The target is the specificity subunit S of a type I restriction-modification system from Campylobacterales, possibly a single domain of it.

Target sequence: MAKIWNEREYSVVRLGEILSFVASGSTPESKGEDYEKNGIYHFLRLVDFNDGLEIDFNNALFVKEYIYKNTLSRVQLKNNDILFGIAGSVGKVAQYKSDKMAVVNQAIAILRFQKDVFADFMCYLLASNVIQNQVQRLKRPVAQPNISVMELKGIKIPLPPLTEQERIAKEISQRKANAKALKQEAKELLENTKKEVEQIILGG

Starting nanobody, numbered sequentially like the target: EVKLVESGGGLVQPGGSLRLSCAASGSTSSLNYMGWYRQTPGKQRDLVADIDYGGDPYYGDSVKGRFTISRDNTKNTVYLQMNSLKPEDTAVYYCYGETWSGTHYWGQGTQVTVSS

Here is the predicted structure of the unmutated complex.
């Protein structure tokens, strides 16, 4: 599969060659003083990535303004940044589709792509086995698995023309939306079945 | 579990140079970032520069172009070459390390004084 992709249709580039910006975050030194319970400056961790390659803000932490504006200013997120796990859950991927103010911890690298790269496509590609197999070969086999930003920049990317990137991403997004709808229907059916059992037991 | 030992501070004239070193010992494989913060009297501690395990450097705006950070993973040592020093660079410089899990370790600090 990867050889067919590589050999016939698409150029292969290194990830670092198509990035306009890359950095990894940091964890503020003091848990209590650098954080707030309710705020506007989100602090994202890998646990905030969901199964749909998106960010779940419900349990995201907040940092104080000086952390966002000074300490972690290098990792202020922009819409369509791709977030990539580099420690712990190495290879975990999400796309940042939000105008919320956010920064990331040490386990997350920000991948910001040049304008000739469609971020939605790249998010799907980075999550694919084509890329994940490379990541698994590079990660350090220690108690806390990791991959450096430099190693990440060296990953080989099969890069189709922009129009193909957009077409592929649109098709994948439609299939993902259909799968999500089916999953929700199944959840609702199961919940209704539980209510029916309760009514049978209670005679109602 | 990580110990950081700094060296290389001192007094230097404006426009001069200094080289700081920081050696890590203990559970050094846990470290991703190594680098330097500095603190001036009456001010918060500021990031000067850091460098990750793979050698990717980052510099604070006030030192970019004048300071160079480097790292030797075989010696578990980080270096800060400080050129074109200004009186504003006078501070206590702290070596720090951050693990892949976000735990921080700090050195004792070394004084750098830039004065004519």
């Amino acid at each position: 599969m990867a050889k067919i992709w590589n050999e016939r249709e698409y150029s292969v580039v290194r990830l670092g060659e198509i990035l306009s910006f890359v950095a990894s975050g940091s964890t503020p030194e003091s848990k209590g003083e650098d954080y707030e319970k309710n705020g506007i400056y989100h602090f994202l961790r890998l646990v905030d990535f969901n199964d749909g390659l998106e960010i779940d803000f419900n349990n995201a932490l907040f940092v104080k303004e000086y952390i966002y504006k000074n300490t972690l200013s290098r990792v202020q997120l922009k819409n369509n940044d791709i977030l990539f796990g580099i420690a712990g859950s190495v290879g975990k991927v999400a796309q940042y589709k939000s105008d919320k103010m956010a920064v990331v911890n040490q386990a997350i690298a920000i991948l910001r792509f040049q304008k000739d790269v469609f971020a939605d496509f790249m998010c799907y590609l980075l999550a694919s086995n084509v890329i994940q197999n490379q990541v698994q070969r590079l990660k350090r086999p220690v108690a806390q698995p990791n991959i450096s930003v430099m190693e990440l920049k060296g990953i080989k990317i099969p890069l189709p023309p922009l129009t193909e990137q957009e077409r592929i991403a649109k098709e994948i997004s439609q299939r993902k939306a259909n799968a999500k709808a089916l999953k929700q229907e199944a959840k609702e059916l199961l919940e209704n079945t539980k209510k029916e059992v309760e009514q049978i037991i209670l005679g109602g | 579990e990580v110990k950081l030992v700094e060296s290389g501070g001192g007094l230097v004239q404006p426009g001069g140079s200094l080289r700081l070193s920081c050696a890590a010992s203990g559970s050094t494989s846990s470290l991703n970032y190594m680098g330097w913060y500095r603190q001036t009297p009456g001010k918060q501690r500021d990031l000067v520069a850091d460098i990750d395990y793979g050698g990717d450097p980052y510099y604070g705006d006030s030192v970019k172009g004048r300071f160079t950070i480097s790292r030797d993973n075989t010696k578990n040592t980080v270096y800060l070459q400080m050129n074109s020093l200004k009186p504003e660079d006078t501070a206590v410089y702290y070596c720090y390390g951050e693990t892949w899990s976000g735990t921080h370790y700090w050195g004792q600090g070394t004084q750098v004084t830039v004065s004519s």

All structures here are computed, and every statement about binding is a prediction from a modeled interface, not a measurement.

## Candidate 1

Y58->K in CDR2 is predicted to be deleterious. The tyrosine rests against target R74, whereas the lysine only grazes target R137 in a different pose. A positive charge probably suits the neighborhood of an arginine less well than an aromatic ring does. The starting design remains the template for further substitutions.

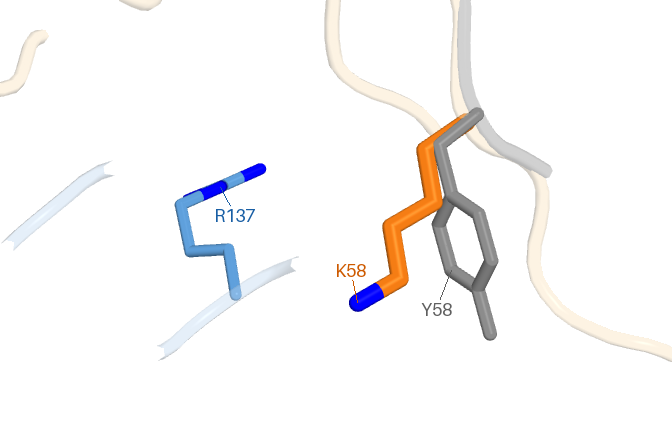
Y58->K near target R137, with the old binder overlaid on the new pose (old side chain gray, new orange, target residues blue). In every panel, a dashed line is a polar contact in that particular model; the text goes by what most predictions agree on, which may be fewer bonds.

## Candidate 2

With H104->Q in CDR3, predicted binding is greatly reduced. The histidine hydrogen-bonds to the backbone of target T27, but the glutamine variant has no reliable placement. Hydrogen-bonding capacity alone seems insufficient here.

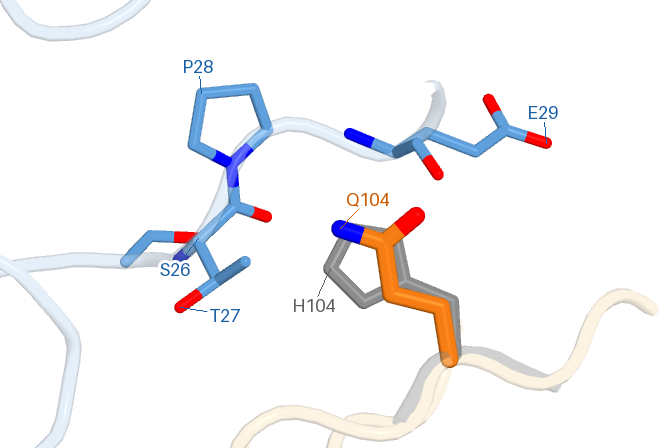
H104->Q overlaid on the template's pose, beside target S26 to E29.

## Candidate 3

Y33->F in CDR1 is disfavored by the calculation. The tyrosine lies against target R74 and hydrogen-bonds to target S24 and the backbone of S24 and G25. Phenylalanine lacks only the hydroxyl, yet the pose becomes uncertain, suggesting that this group helps anchor the binder.

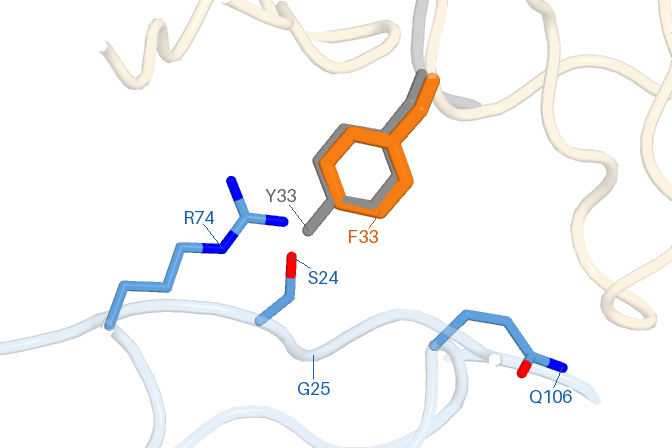
Y33->F with target S24, G25, R74 and Q106.

## Candidate 4

H104->T underperforms badly in silico. No dependable complex emerges, and the short, branched threonine may be unable to reach the target T27 backbone as histidine does.

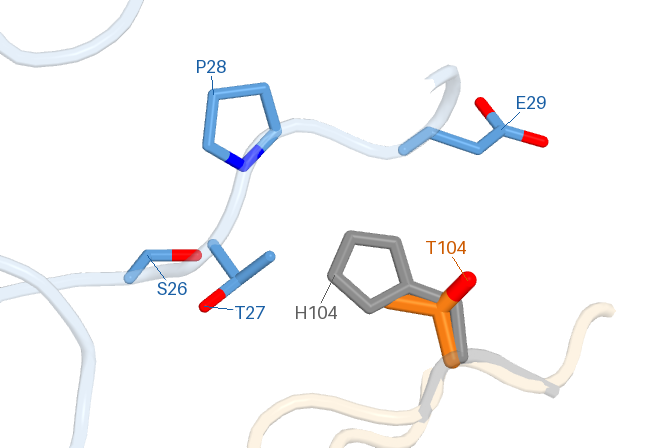
H104->T overlaid on the template's pose, near target S26 to E29.

## Candidate 5

For D52->S + Y58->L, both in CDR2, the predicted effect is strongly negative. In the template, D52 only brushes target V149 and Y58 leans on target R74; the variant cannot be placed with confidence. Losing the ring would fit the lysine result, but the substitutions are not separated.

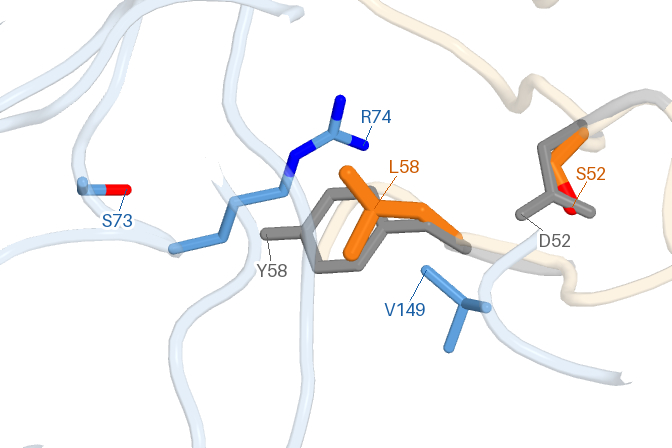
D52->S + Y58->L overlaid on the template's pose, with target S73, R74 and V149.

## Candidate 6

S29->P in CDR1 is predicted to be highly deleterious. The serine has no lasting target contact, so contacts do not explain why the pose becomes unreliable. Proline's constrained backbone might distort the loop carrying binder Y33.

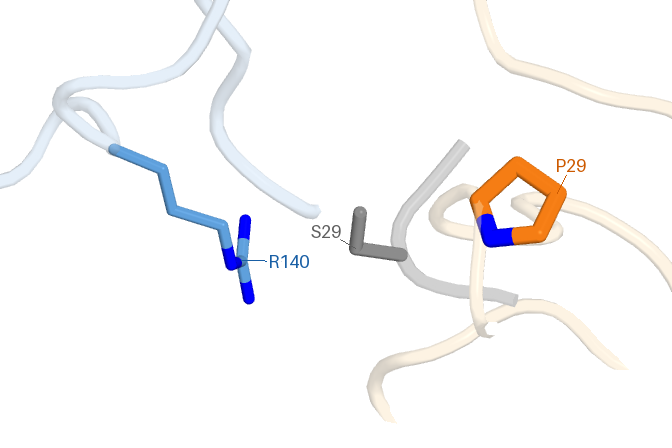
S29->P shown with target R140.

## Candidate 7

The calculation strongly disfavors H104->R. Arginine can donate hydrogen bonds and could in principle pair with nearby target E29, yet no convincing pose results. The bond to the target T27 backbone may depend on histidine's compact ring.

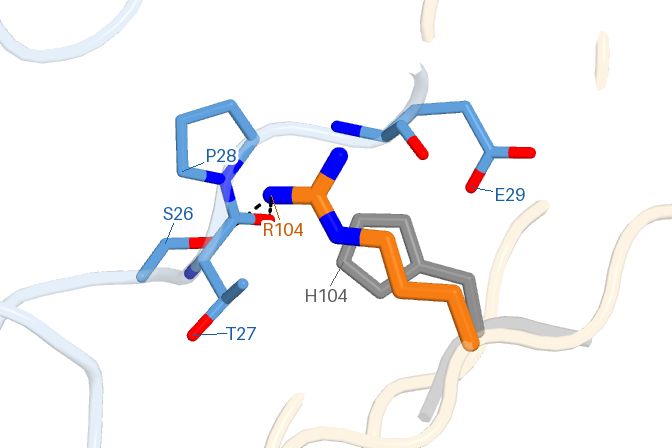
H104->R beside target S26, T27, P28 and E29.

## Candidate 8

N32->Q + W100->M, in CDR1 and CDR3, is predicted to be beneficial. N32 has no persistent contact, while Q32 lightly meets target S24 and V149. W100 lies against target A87, Q144, N146 and I147, with a backbone hydrogen bond to Q106. The slimmer M100 contacts target N146 and S148 instead.

Elsewhere, binder Y37 gains packing and a hydrogen bond with target T71, and binder D50 settles against its salt-bridge partner, target R74. Binder Y53 leaves target R140, binder Y33 loses a hydrogen bond to target S24, and binder E98 loses its bond to the target T27 backbone. Flexible methionine may let the interface reseat, though neither substitution can be credited alone. This candidate becomes the template.

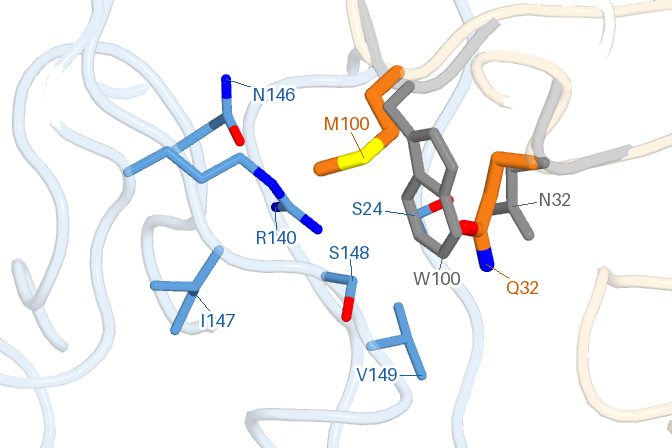
N32->Q + W100->M, with the old binder overlaid on the new pose, near target S24, R140 and N146 to V149.

## Candidate 9

Predicted binding is sharply reduced by Y33->Q + H104->I. In the template, Y33 hydrogen-bonds to target R74 and the S24 backbone, while H104 bonds to the target T27 backbone and rests against E29. Both rings disappear, isoleucine's side chain cannot hydrogen-bond, and the pose is unresolved. Either change could be responsible.

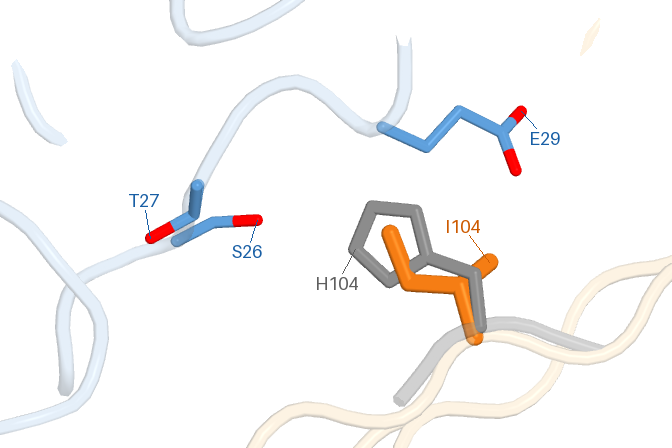
H104->I overlaid on the template's pose, with target S26, T27 and E29.

## Candidate 10

Y33->S + D56->Y has a large negative predicted effect. The small S33 keeps none of tyrosine's contacts with target S24 and R74. In CDR2, Y56 trades a salt bridge with target K153 for packing against V149. Regained hydrogen bonds, from binder E98 to the target T27 backbone and from the binder M100 backbone to target Q106, apparently do not compensate.

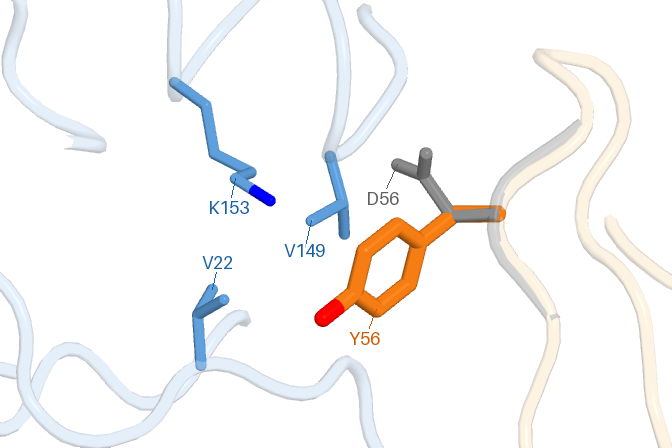
D56->Y, with the old binder overlaid on the new pose, near target V22, V149 and K153.

## Candidate 11

G102->L in CDR3 is heavily disfavored by the calculation. The glycine just skims target Q106, and leucine yields no trustworthy pose. The loop may lack room for a bulky side chain or need glycine's backbone freedom.

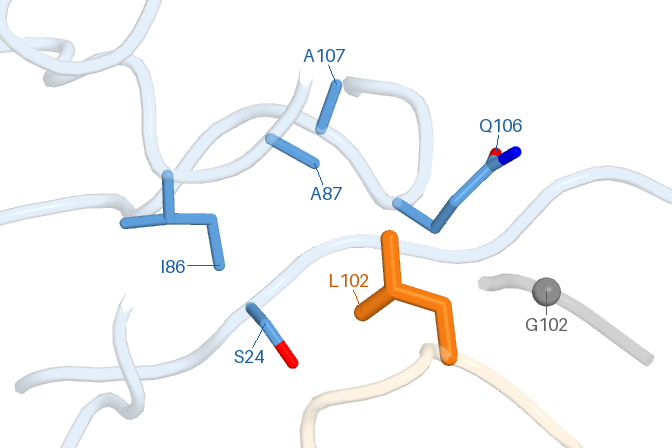
G102->L among target S24, I86, A87, Q106 and A107.

## Candidate 12

Y33->N + S101->N underperforms the template by a wide margin in silico, and its placement is uncertain. Asparagine is probably too short to span target S24 and R74 as Y33 does. S101, in CDR3, bonds to target Q106 through its backbone, so its side chain's role is unclear.

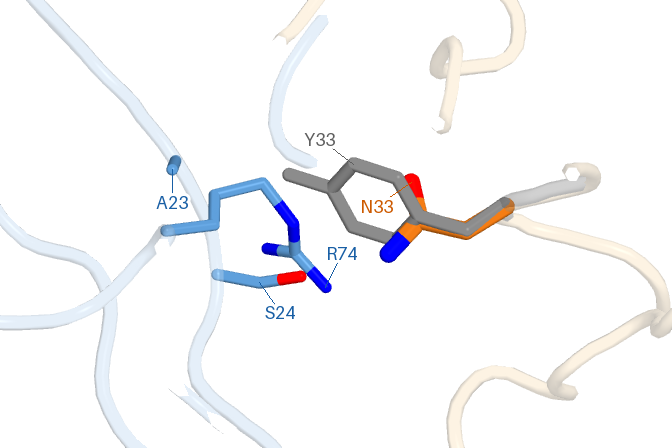
Y33->N overlaid on the template's pose, with target A23, S24 and R74.

## Candidate 13

With Y96->H, at the base of CDR3, predicted binding is improved. Neither residue steadily contacts the target. Binder Y33 gains packing against target S24, while binder Y37 loses its contacts with target T71. The smaller ring may act indirectly by adjusting neighboring side chains, but the contacts do not settle this. The substitution joins the template.

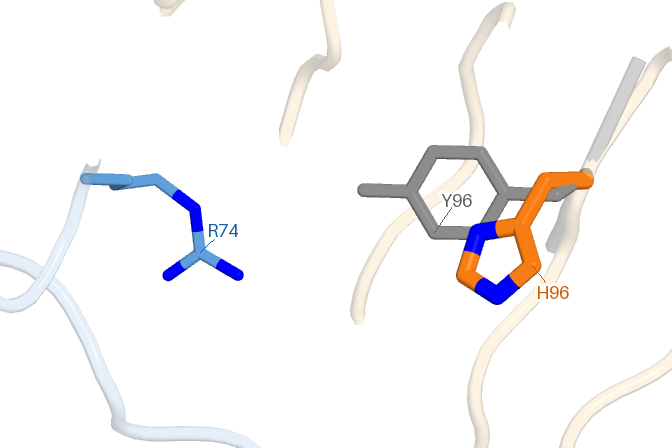
Y96->H shown with target R74.

## Candidate 14

Y33->W + S101->Q is predicted to be strongly deleterious. Y33 now both packs and hydrogen-bonds with target S24 and R74, and the S101 backbone bonds to target Q106; the variant finds no reliable pose. Tryptophan is bulkier and lacks the hydroxyl, which could explain this, although Q101 may contribute.

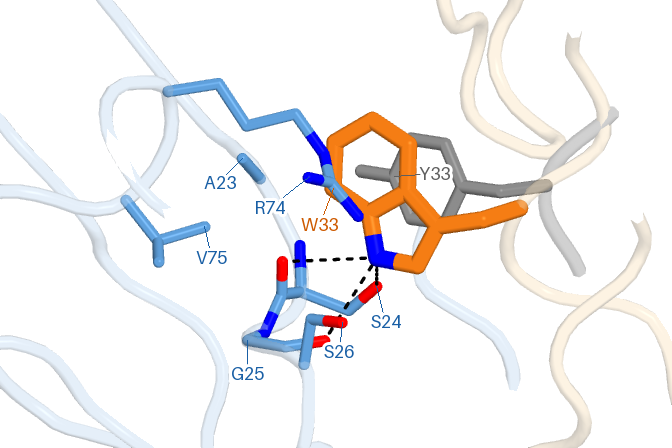
Y33->W among target A23 to S26, R74 and V75.

## Candidate 15

For D52->S + E98->D, predicted binding is much reduced. S52 loses the faint contact with target V149. In CDR3, the shorter D98 keeps glutamate's hydrogen bond to target S26 but not its packing there. Binder Y33 loses packing against target S24 and binder S101 its bond to target Q106, while binder Y37 regains a bond to the target T71 backbone. Shortening residue 98 may shift the interface, but D52->S also appears in disfavored candidate 5, so the cause is unresolved.

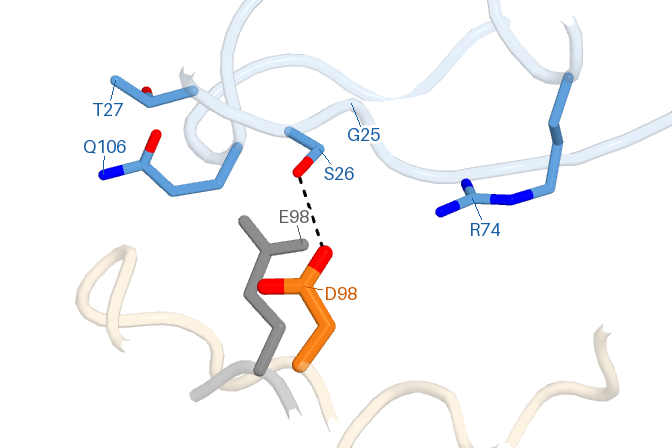
E98->D with target G25, S26, T27, R74 and Q106.

## The resulting design

Candidate 13, carrying N32->Q + Y96->H + W100->M, is the best overall. Its predicted binding is greatly improved over the start, and its interface is modeled with moderate confidence.

Final sequence: EVKLVESGGGLVQPGGSLRLSCAASGSTSSLQYMGWYRQTPGKQRDLVADIDYGGDPYYGDSVKGRFTISRDNTKNTVYLQMNSLKPEDTAVYYCHGETMSGTHYWGQGTQVTVSS

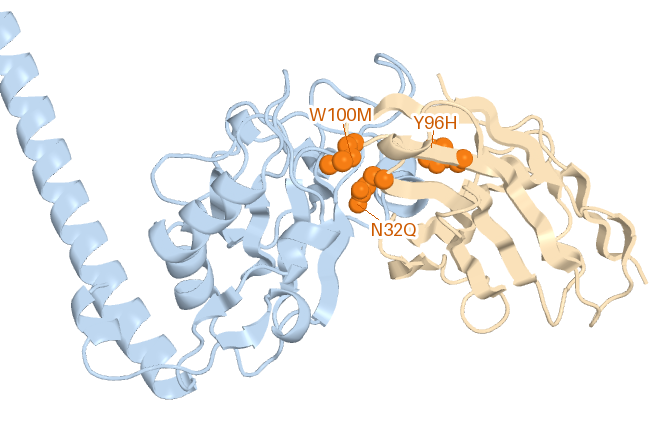
The final complex, with the target pale blue, the binder pale orange and side chains that differ from the start as orange spheres.

## What this target wants

The predictions favor a binder that engages both the target's S24 to E29 stretch and its R74. Tyrosine at binder position 33 links the two, apparently needing both ring and hydroxyl. Binder H104 meets target T27 and E29, and no replacement tried is tolerated. Binder E98 and W106 add hydrogen bonds to target S26 and E29.

Around target R74, the models favor an aromatic Y58 and an acidic D50, with another binder acid, D56, facing target K153. Binder M100 rests against target N146, and the S101 backbone holds target Q106. Binder framework residues Q44 to L47 meet target Y66 and N70, although they, like D50 and W106, are never varied.

The favored substitutions are Q32 together with M100, and H96 on that background. The calculations argue against replacing Y33, Y58 or H104, and against proline at 29 or leucine at 102. Changes to D52, D56, E98 and S101 are disfavored only in pairs, so keeping them is a more tentative preference.